The starting design is an 86-residue minibinder whose second helix lies along a largely hydrophobic surface of calcineurin B homologous protein 3 from Xenopus laevis. Its first and third helices add flanking contacts. All structures and binding effects here are model predictions, not experimental findings.

Target sequence: GLSHSHSVETRELVEKTGFSAEQIEHLHKRFKSLSGDEPTIRRGHLNDISDLVLNPIRSKIIDAFFDKRNLRKGPSGYVEEINFEEFLIIMSYFRPLSQHMDEENISVCRTDKLRFLFNMYDSDNDNKITLEEYRKVVEELLSGNPNIEKEMARSIADGAMLEAASICVGQMEPDQVYEGITFDDFLKIWEGIDIETKMHIRFLNMESIPSCR

Starting binder: NLLAAYRELLRQPLRRVRRARSEDELNAALNEASGFAIFSPRTLRAVIRLAREESDDDDEEVEEEIEELREAMEEVDEALRELARR

Predicted structure:
Amino acid sequence: GLSHSHSVETRELVEKTGFSAEQIEHLHKRFKSLSGDEPTIRRGHLNDISDLVLNPIRSKIIDAFFDKRNLRKGPSGYVEEINFEEFLIIMSYFRPLSQHMDEENISVCRTDKLRFLFNMYDSDNDNKITLEEYRKVVEELLSGNPNIEKEMARSIADGAMLEAASICVGQMEPDQVYEGITFDDFLKIWEGIDIETKMHIRFLNMESIPSCR
Amino acid sequence: NLLAAYRELLRQPLRRVRRARSEDELNAALNEASGFAIFSPRTLRAVIRLAREESDDDDEEVEEEIEELREAMEEVDEALRELARR
């Protein structure tokens, strides 16, 4: 039981999250700073993060830290606070893919990222992104530009939903209703689009040492 | 003008990246770009469709503005690829 480079707990976290031991150490210091040395973080602690101040979906990102679906703590609802392991699990969704991952692991990682993103849209947890849920996200996305009125944001959302239906269902009957985007539909929408680059956020300097660069 | 407003929305984070004088300013700007990039592929197509519907002709100015909008989106994507390399 001597000093060694990494504790057993750290090695377990490396396996669960894909972060290096050094990254975990840096993120632990950030966690302590955010929590004020308390064992858990609440929403109020994340509201002050300068990294997210300009991010148009910051509220969705903050909510995602407390979403039970993302923490594997149940099918719906939010927790009031998260511990360090839970914090790392959420942060790991934003990690870029490693050069050394095989094709199956890349596919699993991409699916996990897309589920995380899907859950941001699916606020009522019915496993479908409805038009109204999508409108809310688009309205939030575009809210930083005063020249884009709320009705225009809704029109953009409706057009994007129509395109999603076209990709996933094909030609629809004139009276057919597309009830919403399922997760399987969401995967089709993202085929060929590089999610790992788009979801790479330099959040809290968690990427102080590039993994394979 | 919808095209101009949306293009400005995409280019604002890029200008912030170029003007950043601290790591905090750079990170905030890149996170802004990431937020738009996550949701932009389908909204971009919808914006283009709406702009063309409002145009009553083969408006060369509208098509030029559409091309500038696509270029702005590509610049955002490139900035994010640079972040992934660092």

What happens when the binder takes L9F in helix 1 and R42L in helix 2?

The pair brings a large predicted gain and becomes the current lead. F9 keeps leucine's contact with target L142 and adds G144, N145 and I148. L42 gives up arginine's contact with target I167 and its hydrogen bond to the I189 backbone, but reaches Y134 and A164. Both edits plausibly improve hydrophobic packing, though this variant cannot divide the credit.

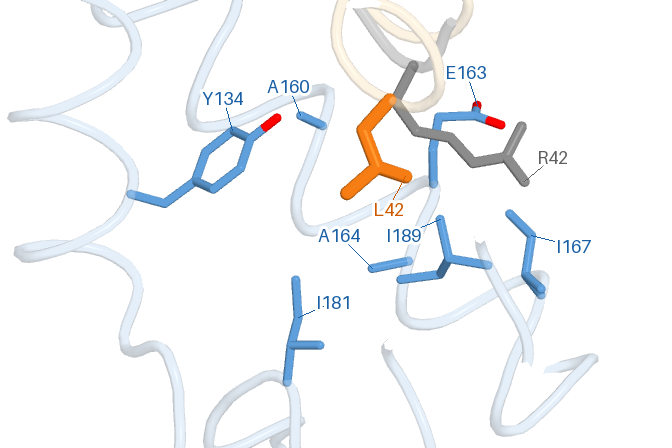
R42L beside target Y134, A160, A164 and I189, with the old side chain gray, the new one orange and the target's residues blue. Here and below, any dashes link polar atoms that lie close in one sampled model; only those that persist from model to model count as bonds in the text.

How does S34E fare in helix 2?

Predicted affinity falls, so serine stays. Glutamate trades a hydrogen bond to the target's K198 backbone for one to the H200 backbone and forms a salt bridge with R202. These added contacts do not explain the loss.

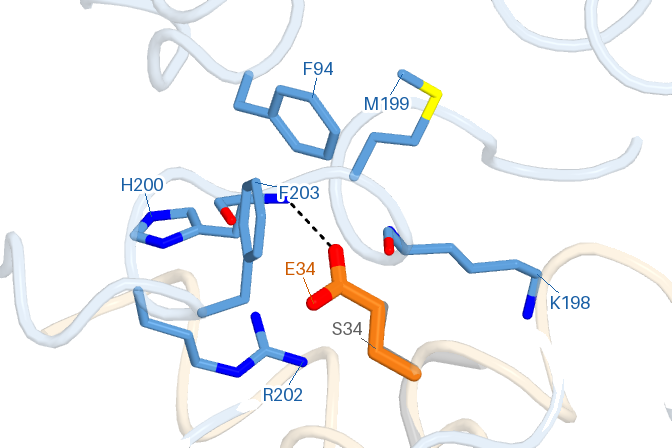
S34E among target K198, H200 and R202.

What does P41Y do further along that helix?

It is computed to be unfavorable and is dropped. Proline rests against target W190 and I193; tyrosine keeps both and adds I189. Meanwhile, binder A5 and Y6 lose contacts, so accommodating the ring may shift helix 1.

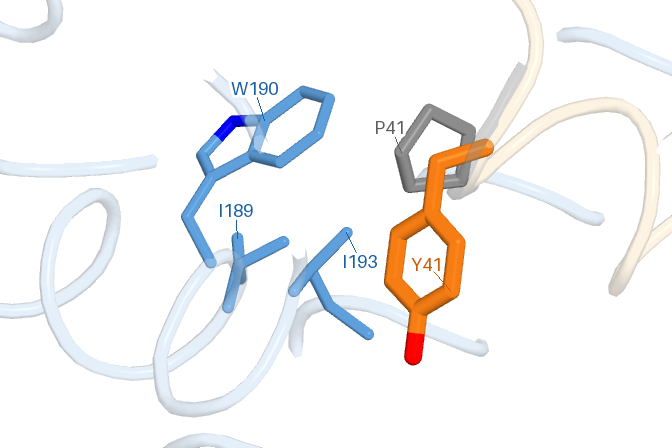
P41Y against target I189, W190 and I193.

What follows from F39T, in the middle of helix 2?

This variant comes out slightly ahead in the prediction and becomes the current lead. Phenylalanine touches target I57, L117, M120, Y121, V137 and L141, while the smaller threonine retains only I57 and L141. The ring appears dispensable, but the contacts offer no clear reason for a gain.

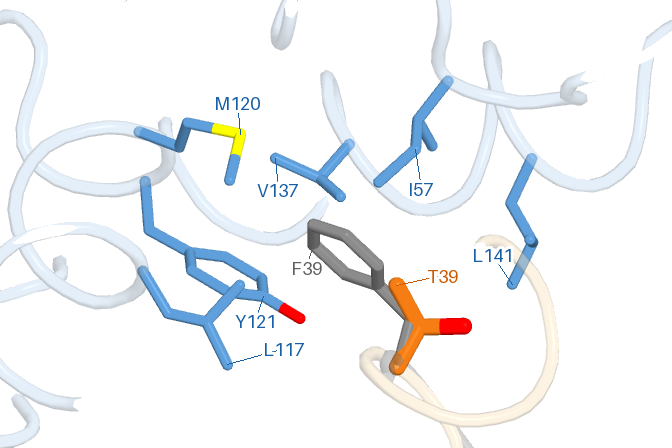
F39T amid target I57, Y121, V137 and L141.

Does L83A, in helix 3, change anything?

The prediction is essentially level, and leucine remains. It only grazes target R202, and alanine likewise brushes H200 and R202, suggesting there is little side-chain packing to lose.

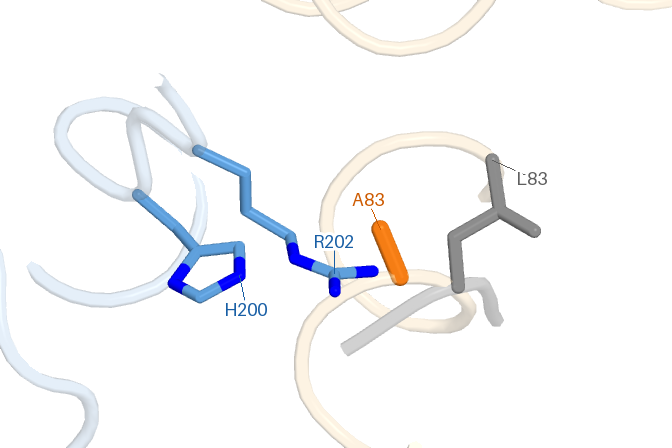
L83A near target H200 and R202.

What about N27Y, early in helix 2?

Predicted affinity holds steady, and the edit is not kept. Asparagine lies against target R202, while tyrosine also reaches D51 and P210. A larger contact area seems to earn little in these charged surroundings.

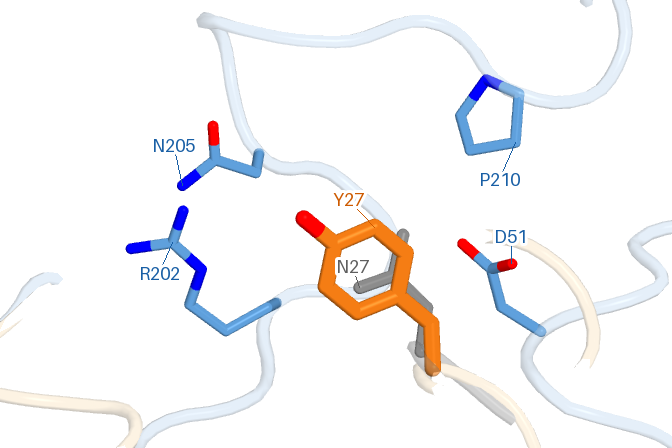
N27Y beside target D51, R202 and P210.

How does T39H compare with the current lead?

The two are about even in the prediction, so threonine stays. Histidine preserves the contacts with target I57 and L141 and hydrogen-bonds to Y121. The cost of taking a polar ring out of water may offset that bond.

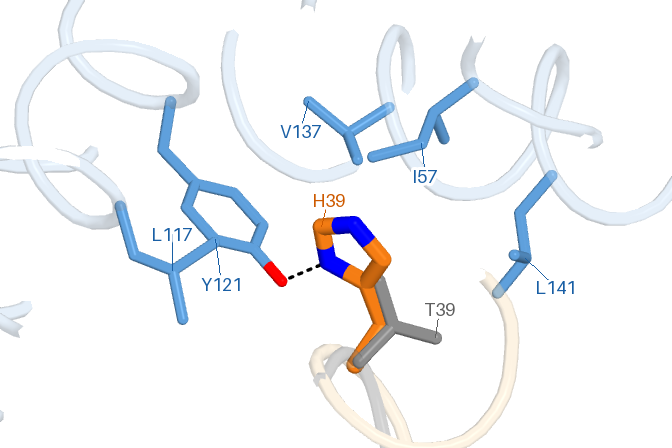
T39H with target I57, Y121 and L141.

What is the effect of F36I in helix 2?

Predicted affinity rises, making this the current lead. Phenylalanine presses against target P56 and L141, which isoleucine only skims. Elsewhere, binder F9 gains contact with target L141, and the backbone of binder I38 hydrogen-bonds to target Y121. Removing bulk may let these neighbors settle more closely.

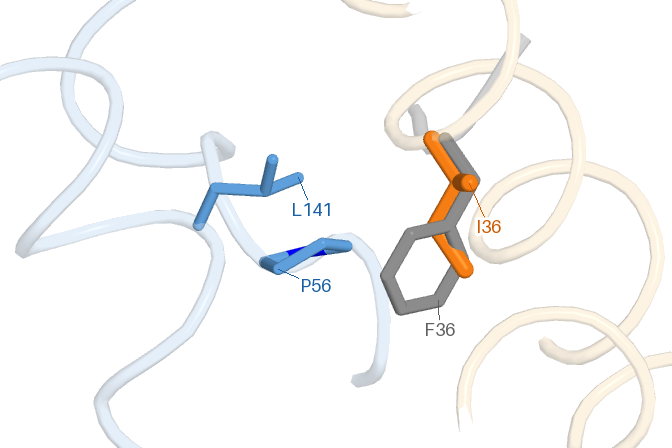
F36I next to target P56 and L141.

How does S34E behave on this background?

It is computed to be neutral and is left out. Serine hydrogen-bonds to the target backbone at K198 and H200. Glutamate bonds to it at H200 and I201, packs more widely and pairs with R202. Binder N27, L30 and N31 lose interactions with that same arginine, perhaps cancelling any benefit.

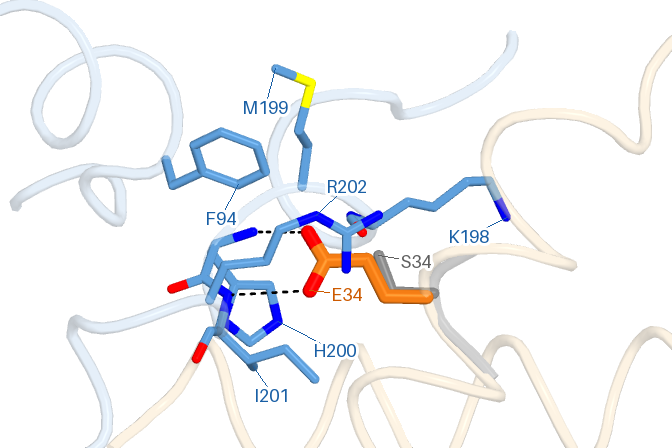
S34E with target K198, H200, I201 and R202.

What if F9L restores the starting residue in helix 1?

The result is a predicted loss, and F9 is retained. Its ring sits against target L141 and L142, whereas leucine makes only glancing contact with L142 and N145. This single edit supports a contribution from F9, probably through fuller coverage of the hydrophobic patch.

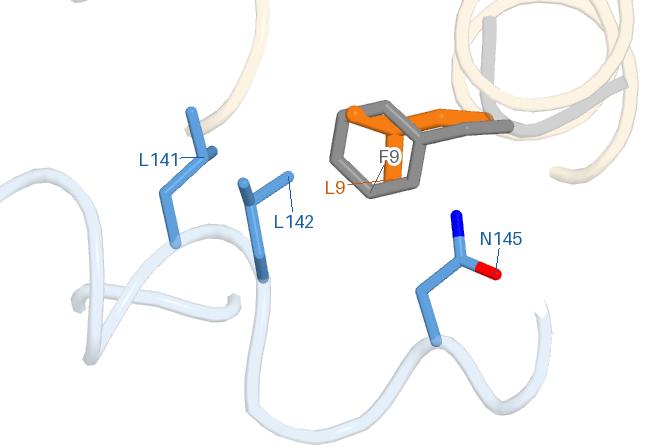
F9L beside target L141, L142 and N145.

And if F9L comes with E32Q in helix 2?

The pair comes out behind in the prediction and is set aside. L9 holds target L141 but loses L142, while glutamine meets target L54 just as glutamate does. Given its effect alone, F9L is the likelier cause.

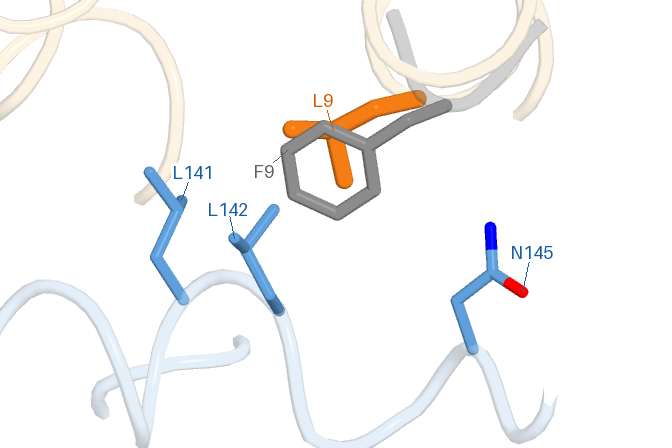
F9L in the paired variant, with target L141, L142 and N145.

What does E32Q do alongside D77E in helix 3?

Predicted affinity hardly moves, and neither edit carries forward. Binder position 32 still touches target L54. The longer E77 preserves aspartate's salt bridge with target K198 and adds some packing there, so the main interactions survive both conservative swaps.

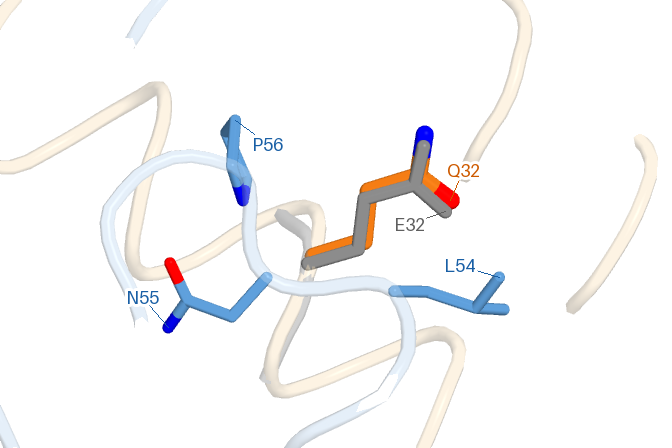
E32Q near target L54, N55 and P56.

How does helix 2 respond to S40N?

There is no clear predicted change, so the current lead stands. Serine's hydrogen bond to target K198 disappears, and asparagine just brushes L141. That bond seems inessential.

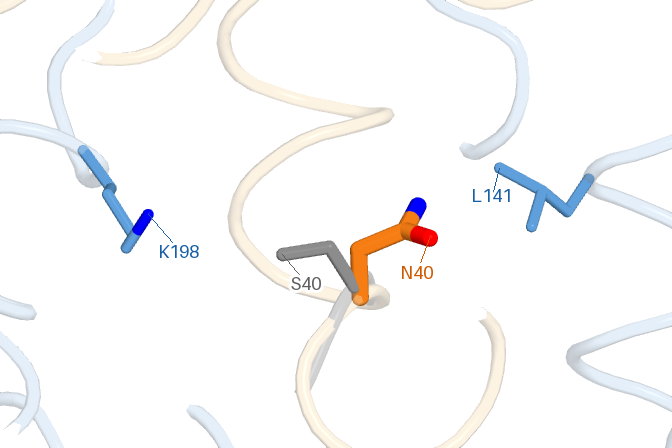
S40N with target L141 and K198.

Where does P41F land?

It roughly ties in the prediction, leaving proline in place. Phenylalanine keeps target I193 and exchanges W190 for I189, apparently an even hydrophobic trade. Neither aromatic residue tried here offers a predicted advantage.

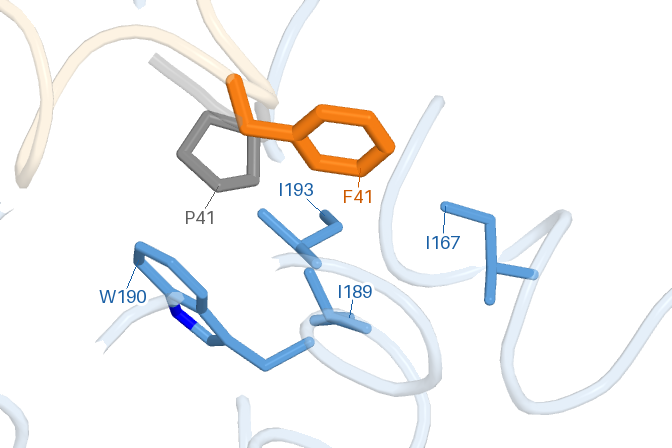
P41F beside target I189, W190 and I193.

What comes of combining N27R and G35A in helix 2?

Together they are computed to be neutral, and neither is adopted. Arginine replaces asparagine's hydrogen bond to target R202 with one to N205 and a salt bridge to D51. Alanine packs against target P56 and I57, where glycine makes little contact. Lost interactions between binder L30 and N31 and target R202 may balance these additions.

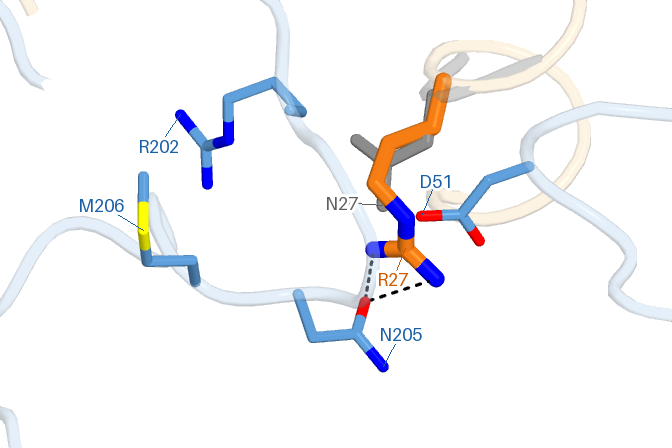
N27R among target D51, R202 and N205.

Does T39V make a difference?

Predicted affinity is about the same, and threonine remains. Swapping its hydroxyl for a methyl adds target V137 to the existing L141 contact, suggesting that neither the hydroxyl nor the extra packing is decisive.

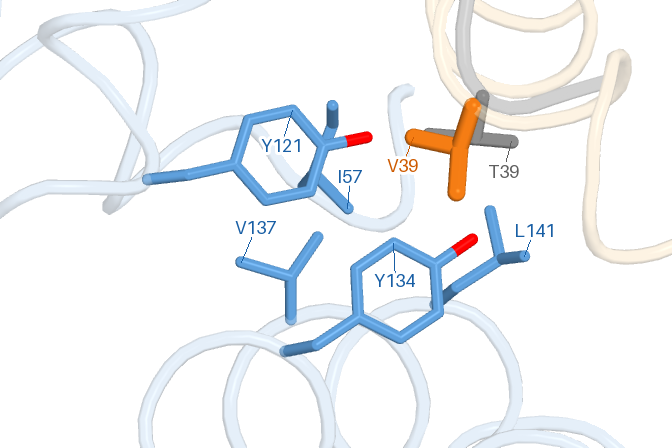
T39V near target V137 and L141.

How do N27E and T39I work together?

They bring no appreciable predicted change and are not kept. I39 extends beyond target L141 to I57, Y121 and V137. E27 loses asparagine's hydrogen bond to target R202 and puts a negative charge near D51. Packing and repulsion could cancel, or both edits could matter little.

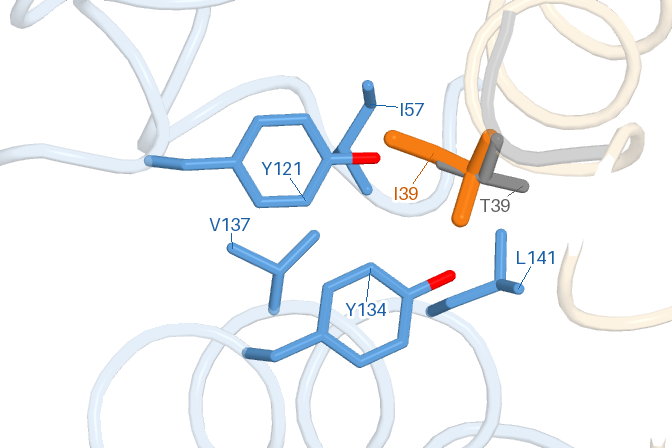
T39I amid target I57, Y121, V137 and L141.

The best design overall carries L9F, F36I, F39T and R42L, and comes out far ahead of the start in the prediction, with a confidently modelled interface.

Final binder: NLLAAYREFLRQPLRRVRRARSEDELNAALNEASGIAITSPLTLRAVIRLAREESDDDDEEVEEEIEELREAMEEVDEALRELARR

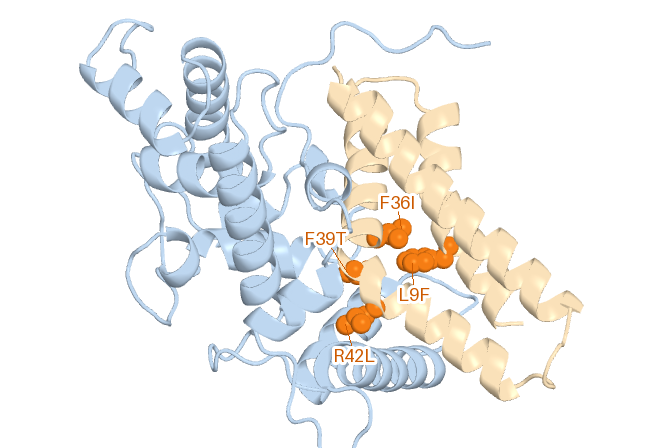
The final complex, with the target pale blue, the binder pale orange and the side chains changed by L9F, F36I, F39T and R42L as orange spheres.

What does this target want from a binder?

The predictions favor a hydrophobic face on helix 2, supported by phenylalanine at binder position 9 against target L141 and L142. Binder I38 meets target I57, L117 and M199, while binder A46, V47 and L50 gather around target I156. Leucine at 42 fits beside target Y134 and A164, though its contribution is never isolated. Around this face, binder N31 and S34 hydrogen-bond to the target backbone, R45 and R49 pair with target E163, and binder D77 pairs with target K198.

Modest side chains suffice in the middle: the predictions prefer isoleucine to phenylalanine at binder position 36 and, slightly, threonine to phenylalanine at 39, where valine and histidine do about as well as threonine. They argue against leucine at 9 and tyrosine at 41, and find glutamate at 34 neutral at best. Extra contacts or salt bridges alone are no reliable route to higher predicted affinity.